# Fitting a nanobody to a DUF1801 surface

How can a binder cover exposed hydrophobic side chains while satisfying the polar groups between them? This site on a DUF1801 domain-containing protein from Ideonella sets aromatic rings and prolines among charged residues and backbone groups, which are costly to take out of water without a new partner.

Target sequence: MRAARSKALIRAWLDFLPPPQRPVAERVRQLVLEAVPALEESIRWGHLVLALDGGRPLLALATHKTGLHLRPLGRSEGADMGEPAERGLRLRHNEPLPEADILALVRTCAQDQASAVAPPPPRRP

Starting nanobody: QVQLQESGGGLVQAGGSLRLSCAASGRTFIKLIMGWFRKAPGKEREFVAAIFYREDYTYYADSVKGRFAFSRDNAKNTVYLQMNSLKPEDTAVYYCVAIVMLGDSRNYEDAALYWGQGTQVTVSS

Modelled complex:
């Protein structure tokens, strides 16, 4: 939440990752900001957490022994560990990144919260 | 404020061993990530080993795997790096680094980054 410490803290968090995972994390961060530029990064619970300014946490990029996991955080989450692993994307360094799925997940999570940003469009065929 | 104090560095011949210690003191905190980085002259700072406390796993850079062992004594707020089979390439200043949540805050969003002062390890051939 305090922006000035976020950059150094996020850099340190990235540097703690196993070396094969660092390029994955960097690419995911690029895709997240491309999809929803208003997202802000912080470190919570040992994970990279993404939220809109003034909003609740939306997504976490979590560490595991075998790689990274990009997962949505539920509406009641603000605490430790978000949704179960099967609701997100597992990202391994030895596999192509599912970039389209990452962009779609990020946009969906932001849209589910974005009712405070823009009204939903009418659904008329 | 939190203070990290390294000790245990020194001069050793190749094939020898050293044990580094990092004791944390100061205000109450919750450990998220602790680890070791090293900086050799003319090289970028590199990751050595870390523990992710919430995920309860430890990992090592490939260059030290099998030779270095990370351990902890939570009662003393201390982590250790046992360095065996040392090589001249291991010569560096070793830094203890921590990402923590400060203990007198009920808002776990207050993660903070701390660095130790560093301890010199010199491995002669």
């Amino acid at each position: 939440m305090r922006a000035a410490r976020s950059k150094a803290l996020i850099r340190a968090w990235l540097d703690f990752l196993p070396p094969p995972q660092r390029p994955v994390a960097e690419r995911v961060r690029q895709l997240v900001l491309e999809a929803v530029p208003a997202l802000e990064e912080s470190i919570r619970w040992g994970h990279l957490v993404l939220a809109l300014d003034g909003g609740r946490p939306l997504l976490a990029l979590a560490t595991h022994k075998t790689g990274l996991h990009l997962r949505p955080l539920g509406r009641s989450e603000g605490a430790d560990m978000g949704e179960p692993a099967e609701r997100g994307l597992r990202l391994r360094h030895n596999e192509p990144l599912p970039e389209a799925d990452i962009l779609a997940l990020v946009r969906t999570c932001a849209q589910d919260q974005a009712s405070a940003v823009a009204p939903p469009p009418p659904r008329r065929p | 404020q939190v203070q990290l104090q390294e000790s245990g560095g020194g001069l050793v011949q190749a094939g020898g061993s050293l044990r580094l210690s990092c004791a944390a003191s100061g205000r109450t905190f919750i450990k998220l990530i602790m680890g070791w980085f090293r900086k050799a002259p003319g090289k970028e700072r590199e990751f050595v080993a870390a523990i992710f406390y919430r995920e309860d796993y430890t990992y090592y850079a490939d260059s030290v795997k099998g030779r270095f062992a990370f351990s902890r004594d939570n009662a003393k707020n201390t982590v250790y790096l046992q360095m065996n089979s040392l090589k001249p390439e291991d010569t560096a200043v070793y830094y203890c680094v921590a990402i923590v949540m400060l203990g007198d805050s009920r808002n776990y969003e207050d993660a903070a980054l701390y660095w130790g002062q560093g301890t010199q390890v010199t491995v002669s051939s």

All structures and binding effects here come from computation, not measurement. Numbering runs sequentially along each chain, not by an antibody scheme. Each round edits the incumbent, the best binder so far.

Initially, binder residues I33, F37, F47, A50, F52, V97 and I99 surround target F16. The binder's CDR3 loop lies against the target helix bearing L9 and A12, while CDR2 reaches target H47 and T63 through K65.

## R54N + E55M + N107Y + L113D

Would R54N + E55M + N107Y + L113D be a predicted gain or loss for binding? A large loss, with no reliable pose. In the incumbent, R54 forms a salt bridge with target D80, E55 hydrogen-bonds to target H47, and N107 has no steady partner. L113 rests on target A8, L9 and A12, a nonpolar patch that probably suits aspartate poorly, though no single edit can be blamed.

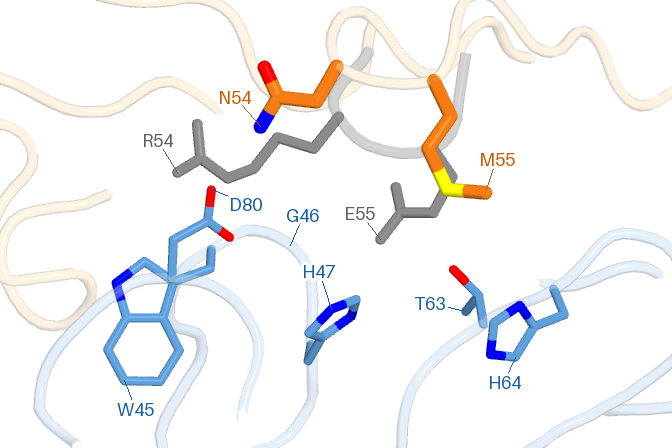
E55M and R54N, overlaid on the earlier pose near target W45, H47 and D80, with old side chains gray, new ones orange and target residues blue. Only one of the repeated predictions is pictured each time, with dashes for its possible hydrogen bonds; a bond that most other predictions lack is treated as absent in the text.

## Y57F

Y57F is predicted to impair recognition of the target. True? Not true; modelled recognition improves, and the edit is kept. Tyrosine hydrogen-bonds to target T63 and lies against H64 and K65; phenylalanine packs against all of them, suggesting that the ring matters more than the hydroxyl. Binder L32 also gains contact with target G46, and binder M101 with target W45.

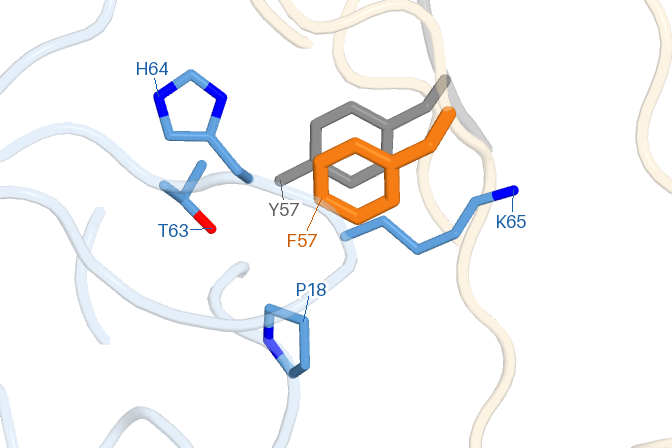
Y57F beside target T63, H64 and K65.

## F57S

Is F57S predicted to strengthen or weaken binding? To weaken it greatly, so F57 stays. The ring covers target T63, H64 and K65, whereas serine only grazes K65 and seems too small to replace it. Binder R54 also gains a hydrogen bond to target H47 but approaches the like charge of target R71.

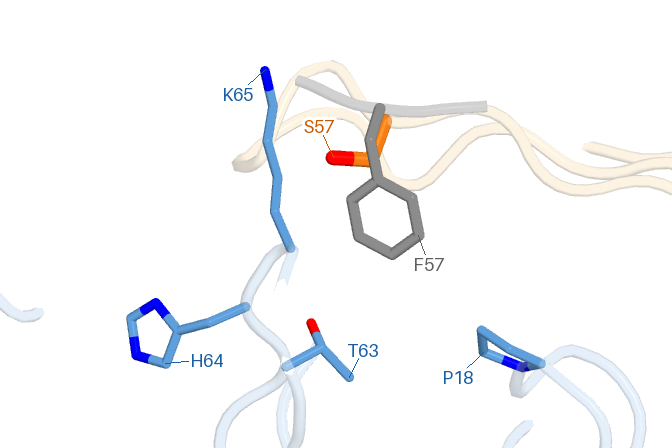
F57S beside target T63, H64 and K65.

## R54Y + Y59Q + Y108Q + E109L

Would you expect R54Y + Y59Q + Y108Q + E109L to help the binder engage? No, it is expected to hinder engagement. Position 54 keeps target W45 but loses M81, and Q59 trades packing on target P19 for a hydrogen bond to T63. Q108 still bonds to target R44, which E109 brushes and L109 leaves. Reduced packing may outweigh the new bond.

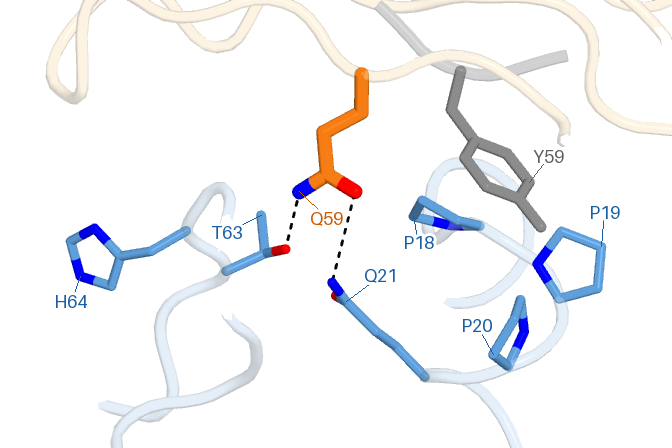
Y59Q near target P18, P19 and T63.

## L32A + G35N + Y108E + A112G

Is L32A + G35N + Y108E + A112G a computed gain or loss? A heavy loss, leaving the pose uncertain. L32 covers target W45 and G46, and Y108 bonds through its backbone to target R44. G35 and A112 skim target F16 and L9, respectively. Lost hydrophobic cover or crowding near F16 could each contribute.

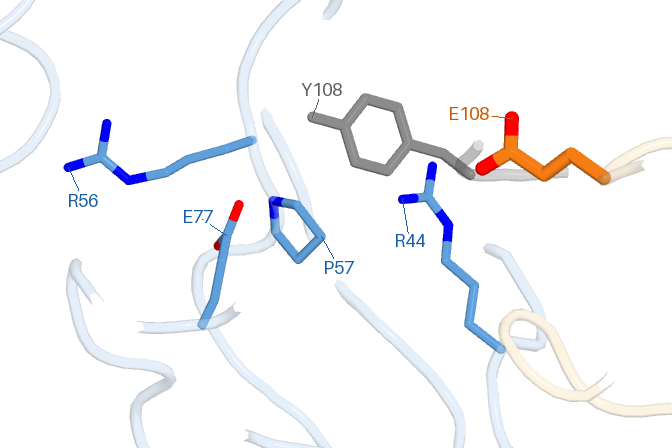
Y108E, overlaid on the earlier pose near target R44, R56 and E77.

## R54K + A111E

R54K + A111E would impair modelled recognition. True? Not true; recognition is predicted to improve, and both edits join the incumbent. Arginine packs against target W45 and M81, whereas lysine bonds to the M81 backbone and touches G82. Alanine contacts target L9 and I43; glutamate lies along I43 and R44 and bonds to the W45 backbone. Satisfying target backbone groups may help, but the credit cannot be divided.

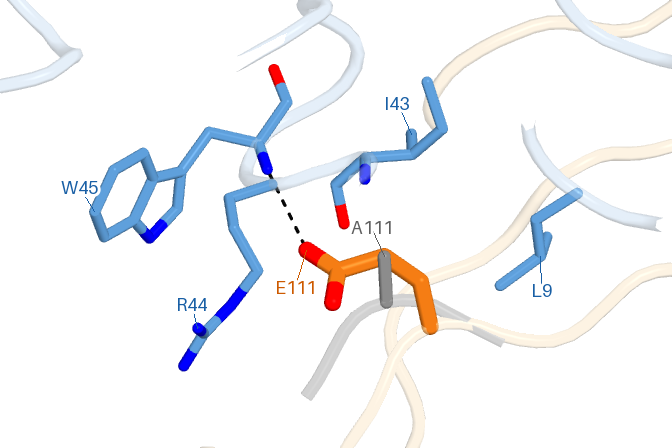
A111E among target L9, I43, R44 and W45.

## F57D + Y108F

Is F57D + Y108F predicted to strengthen or weaken binding? To weaken it sharply, with no dependable pose. Y108 has no steady contact in this incumbent, while F57 covers target T63 through K65. Swapping that ring for a small charged group is a plausible, unisolated cause.

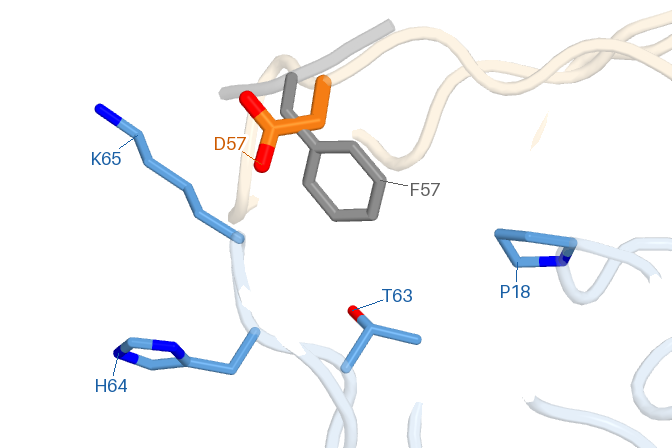
F57D near target T63, H64 and K65.

## V97F + M101I

Should V97F + M101I help engagement? No, predicted engagement suffers badly, and the binder cannot be placed with confidence. V97 sits against target F16, while M101 now only brushes target W45. A bulky ring at 97 may overfill the pocket holding F16.

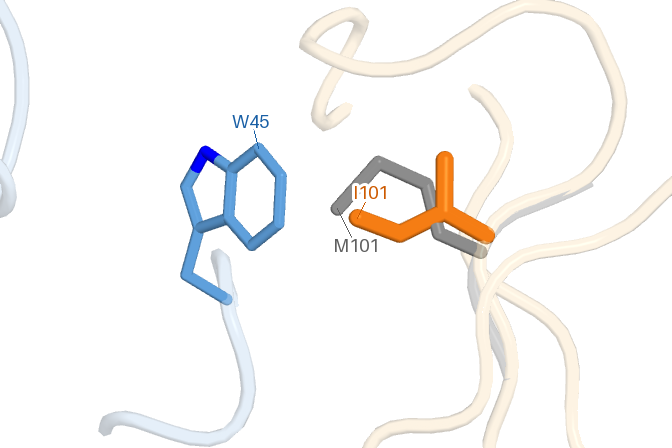
M101I beside target W45.

## A98V + Y108F

Would A98V + Y108F be a gain or a loss? A large predicted loss. Position 98 grazes target F16 before and after, and position 108 goes from no steady contact to brushing target R44 and W45. These contacts do not explain the drop.

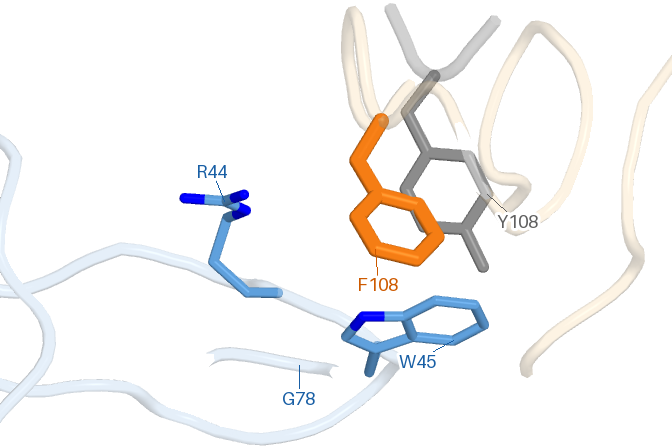
Y108F near target R44, W45 and G78.

## F52Y + K54M + Y59S + Y108H

F52Y + K54M + Y59S + Y108H is expected to impair recognition. True? Not true; computed recognition improves, and all four edits carry forward. Y52 retains the ring's packing on target P18 and T63 and adds hydrogen bonds to the backbone of target F16 and L17, a fitting role for a hydroxyl.

M54 gives up the bond to target M81 and skims W45, S59 keeps target P18 but loses P19, and H108 newly brushes target M1 and R44. Elsewhere, binder L113 regains target L9, and binder D110 loses a salt bridge with target R5. The new backbone bonds are an appealing explanation, but are not tested alone.

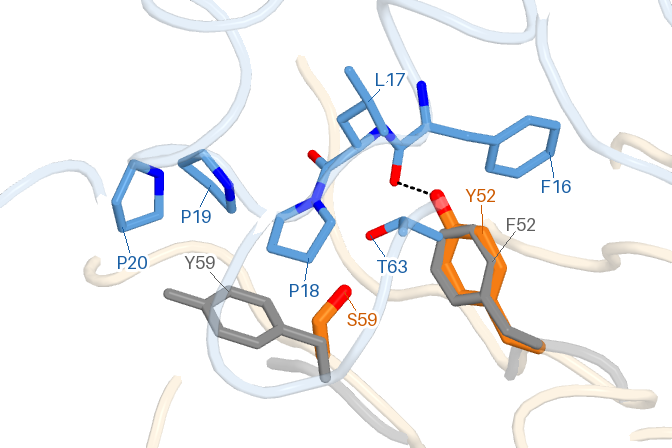
F52Y and Y59S near target F16, L17, P18 and T63.

## M34F

Is M34F predicted to strengthen or weaken binding? To weaken it. Both residues make only glancing contact with target F16. Binder Y52 loses target P18, although binder I33 and E111 gain target G46 and R5, respectively. The effect may be indirect, with the ring shifting its neighbours.

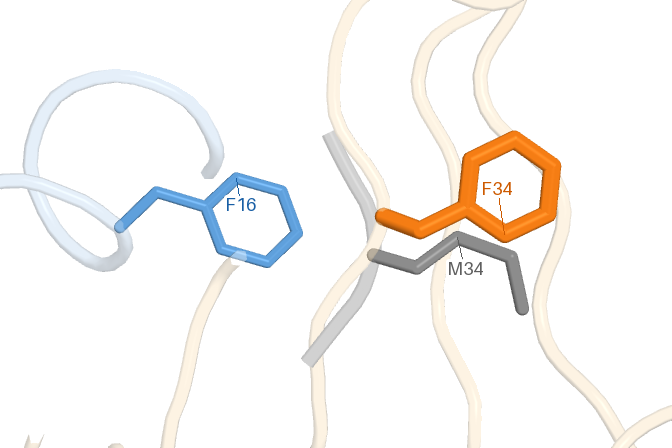
M34F beside target F16.

## G35R + F57D

Would you expect G35R + F57D to help? No, it is expected to hinder engagement severely, and no trustworthy pose emerges. G35 lies at the edge of target F16, where arginine may not fit. Aspartate also removes the ring spanning target P18 and T63 through K65. Either could be responsible.

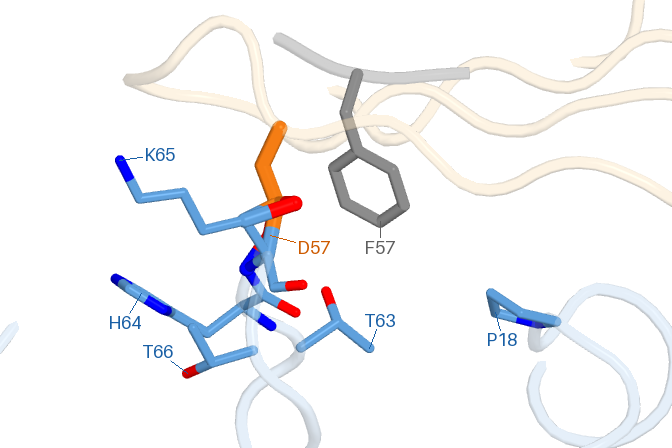
F57D near target P18, T63, H64 and K65.

## Y52R

Is Y52R a gain or a loss for modelled binding? Neither, so Y52 stays. Arginine keeps the bond to the target F16 backbone and contact with T63, but loses P18 and packs against L17 instead of bonding to it. Binder E111 gains a salt bridge with target R44, while binder E55 loses its bond to target H47. Another large hydrogen-bond donor apparently serves here.

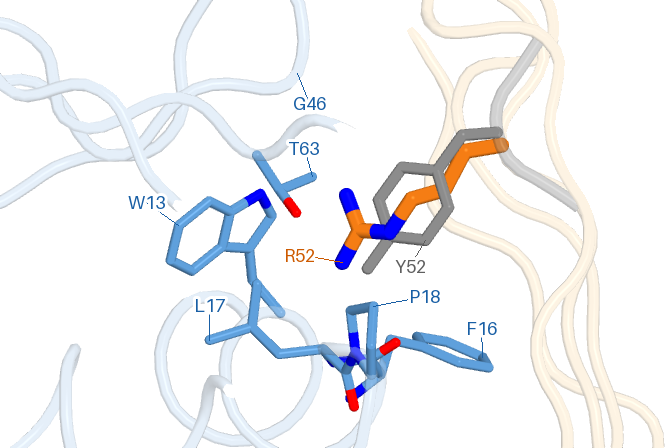
Y52R among target F16, L17, P18 and T63.

## A50K

A50K is predicted to impair recognition. True? True, and severely, with no reliable pose. Alanine's methyl group sits directly against target F16. A long, charged lysine probably finds neither room nor a polar partner there.

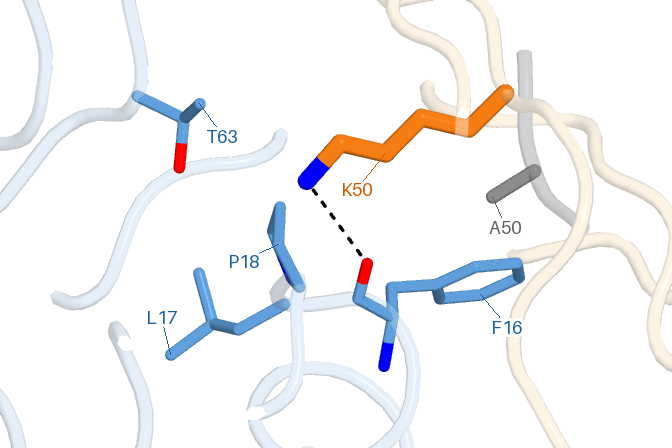
A50K near target F16, L17 and P18.

## E55Q

Is E55Q predicted to strengthen or weaken binding? Neither; it stays about the same, and E55 remains. Glutamate hydrogen-bonds to target H47, whereas glutamine bonds to the target T63 backbone. One bond seems to replace the other, suggesting the charge is dispensable.

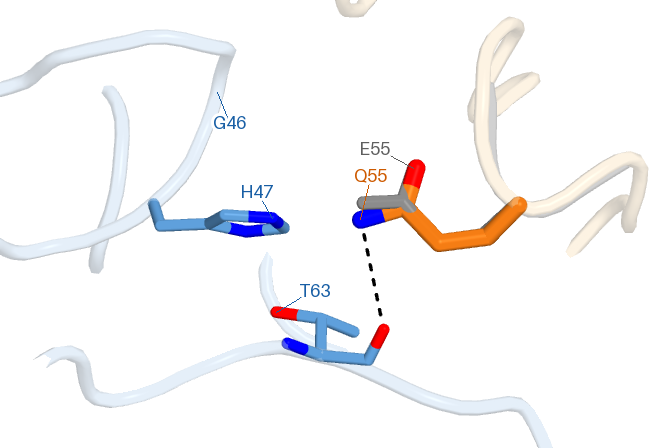
E55Q near target G46, H47 and T63.

## Y52E + M54Y + F57L + I99L

Should Y52E + M54Y + F57L + I99L aid engagement? No, modelled engagement is far poorer. E52 loses the backbone bonds to target F16 and L17, and L57 keeps target T63 through K65 but loses P18. I99 packs against target L9, A12, W13 and F16, a helix that leucine scarcely reaches, so branching may matter. Closer contact between Y54 and target W45 does not compensate.

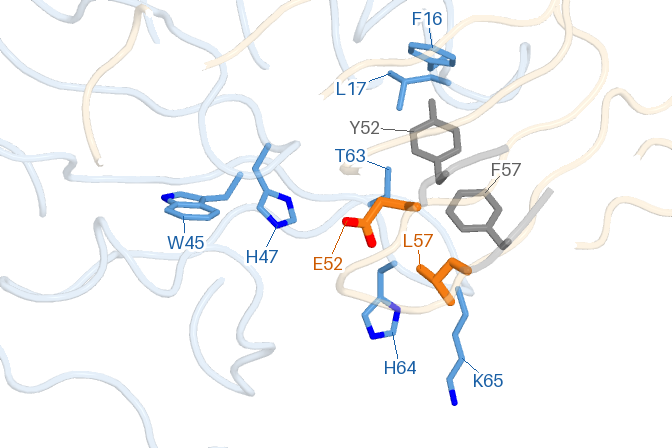
F57L and Y52E near target F16, L17, T63 and K65.

## F57T + D110V

Would F57T + D110V be a gain or a loss? A large computed loss. Of the ring's target partners, threonine retains only K65. D110 rests on target M1 and A4, while valine merely brushes R5. Binder Y52 also loses target L17 and P18, suggesting a broader loosening.

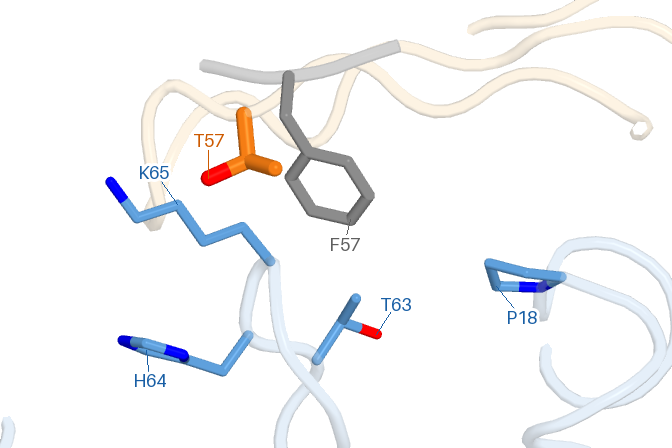
F57T beside target P18, T63, H64 and K65.

## I33Y + F57V + I99M + E111M

I33Y + F57V + I99M + E111M would impair predicted recognition. True? True, by a wide margin. Y33 keeps target F16 and adds hydrogen bonds to W13, T63 and the G46 backbone, while M99 retains isoleucine's partners. However, V57 holds only target K65, M111 loses the target W45 backbone bond, and binder F47 leaves target F16. The added bonds apparently cannot offset these losses.

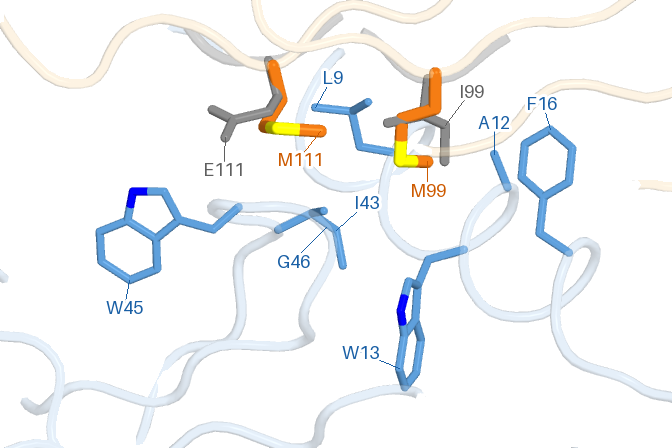
E111M and I99M near target L9, W13, F16, I43 and W45.

## What this target wants

The best design carries F52Y + R54M + Y57F + Y59S + Y108H + A111E. It has a confidently modelled interface and is predicted to bind far better than the starting nanobody.

Final sequence: QVQLQESGGGLVQAGGSLRLSCAASGRTFIKLIMGWFRKAPGKEREFVAAIYYMEDFTSYADSVKGRFAFSRDNAKNTVYLQMNSLKPEDTAVYYCVAIVMLGDSRNHEDEALYWGQGTQVTVSS

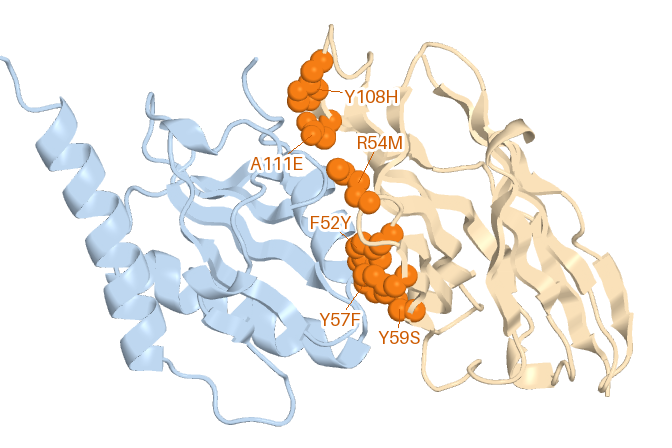
The final complex, with the target pale blue, the binder pale orange and side chains that differ from the start as orange spheres.

The predictions favor a hydrophobic pocket for target F16, formed by binder I33, F37, F47, A50, V97 and I99. Nonpolar I99 and L113 cover the adjoining target helix, and binder L32 and M101 cover target W45. At binder position 57, phenylalanine is the best residue tried against target T63 through K65.

Around this core, favored designs reach the target backbone with a large donor at 52, tyrosine or arginine, and glutamate at 111, although the gains at both positions come alongside other edits. Position 55 accepts glutamate or glutamine. The predictions argue against losing the ring at 57, placing lysine at 50 or phenylalanine at 34 and, less certainly, adding bulk at 35 or 97 or trading core packing for extra hydrogen bonds.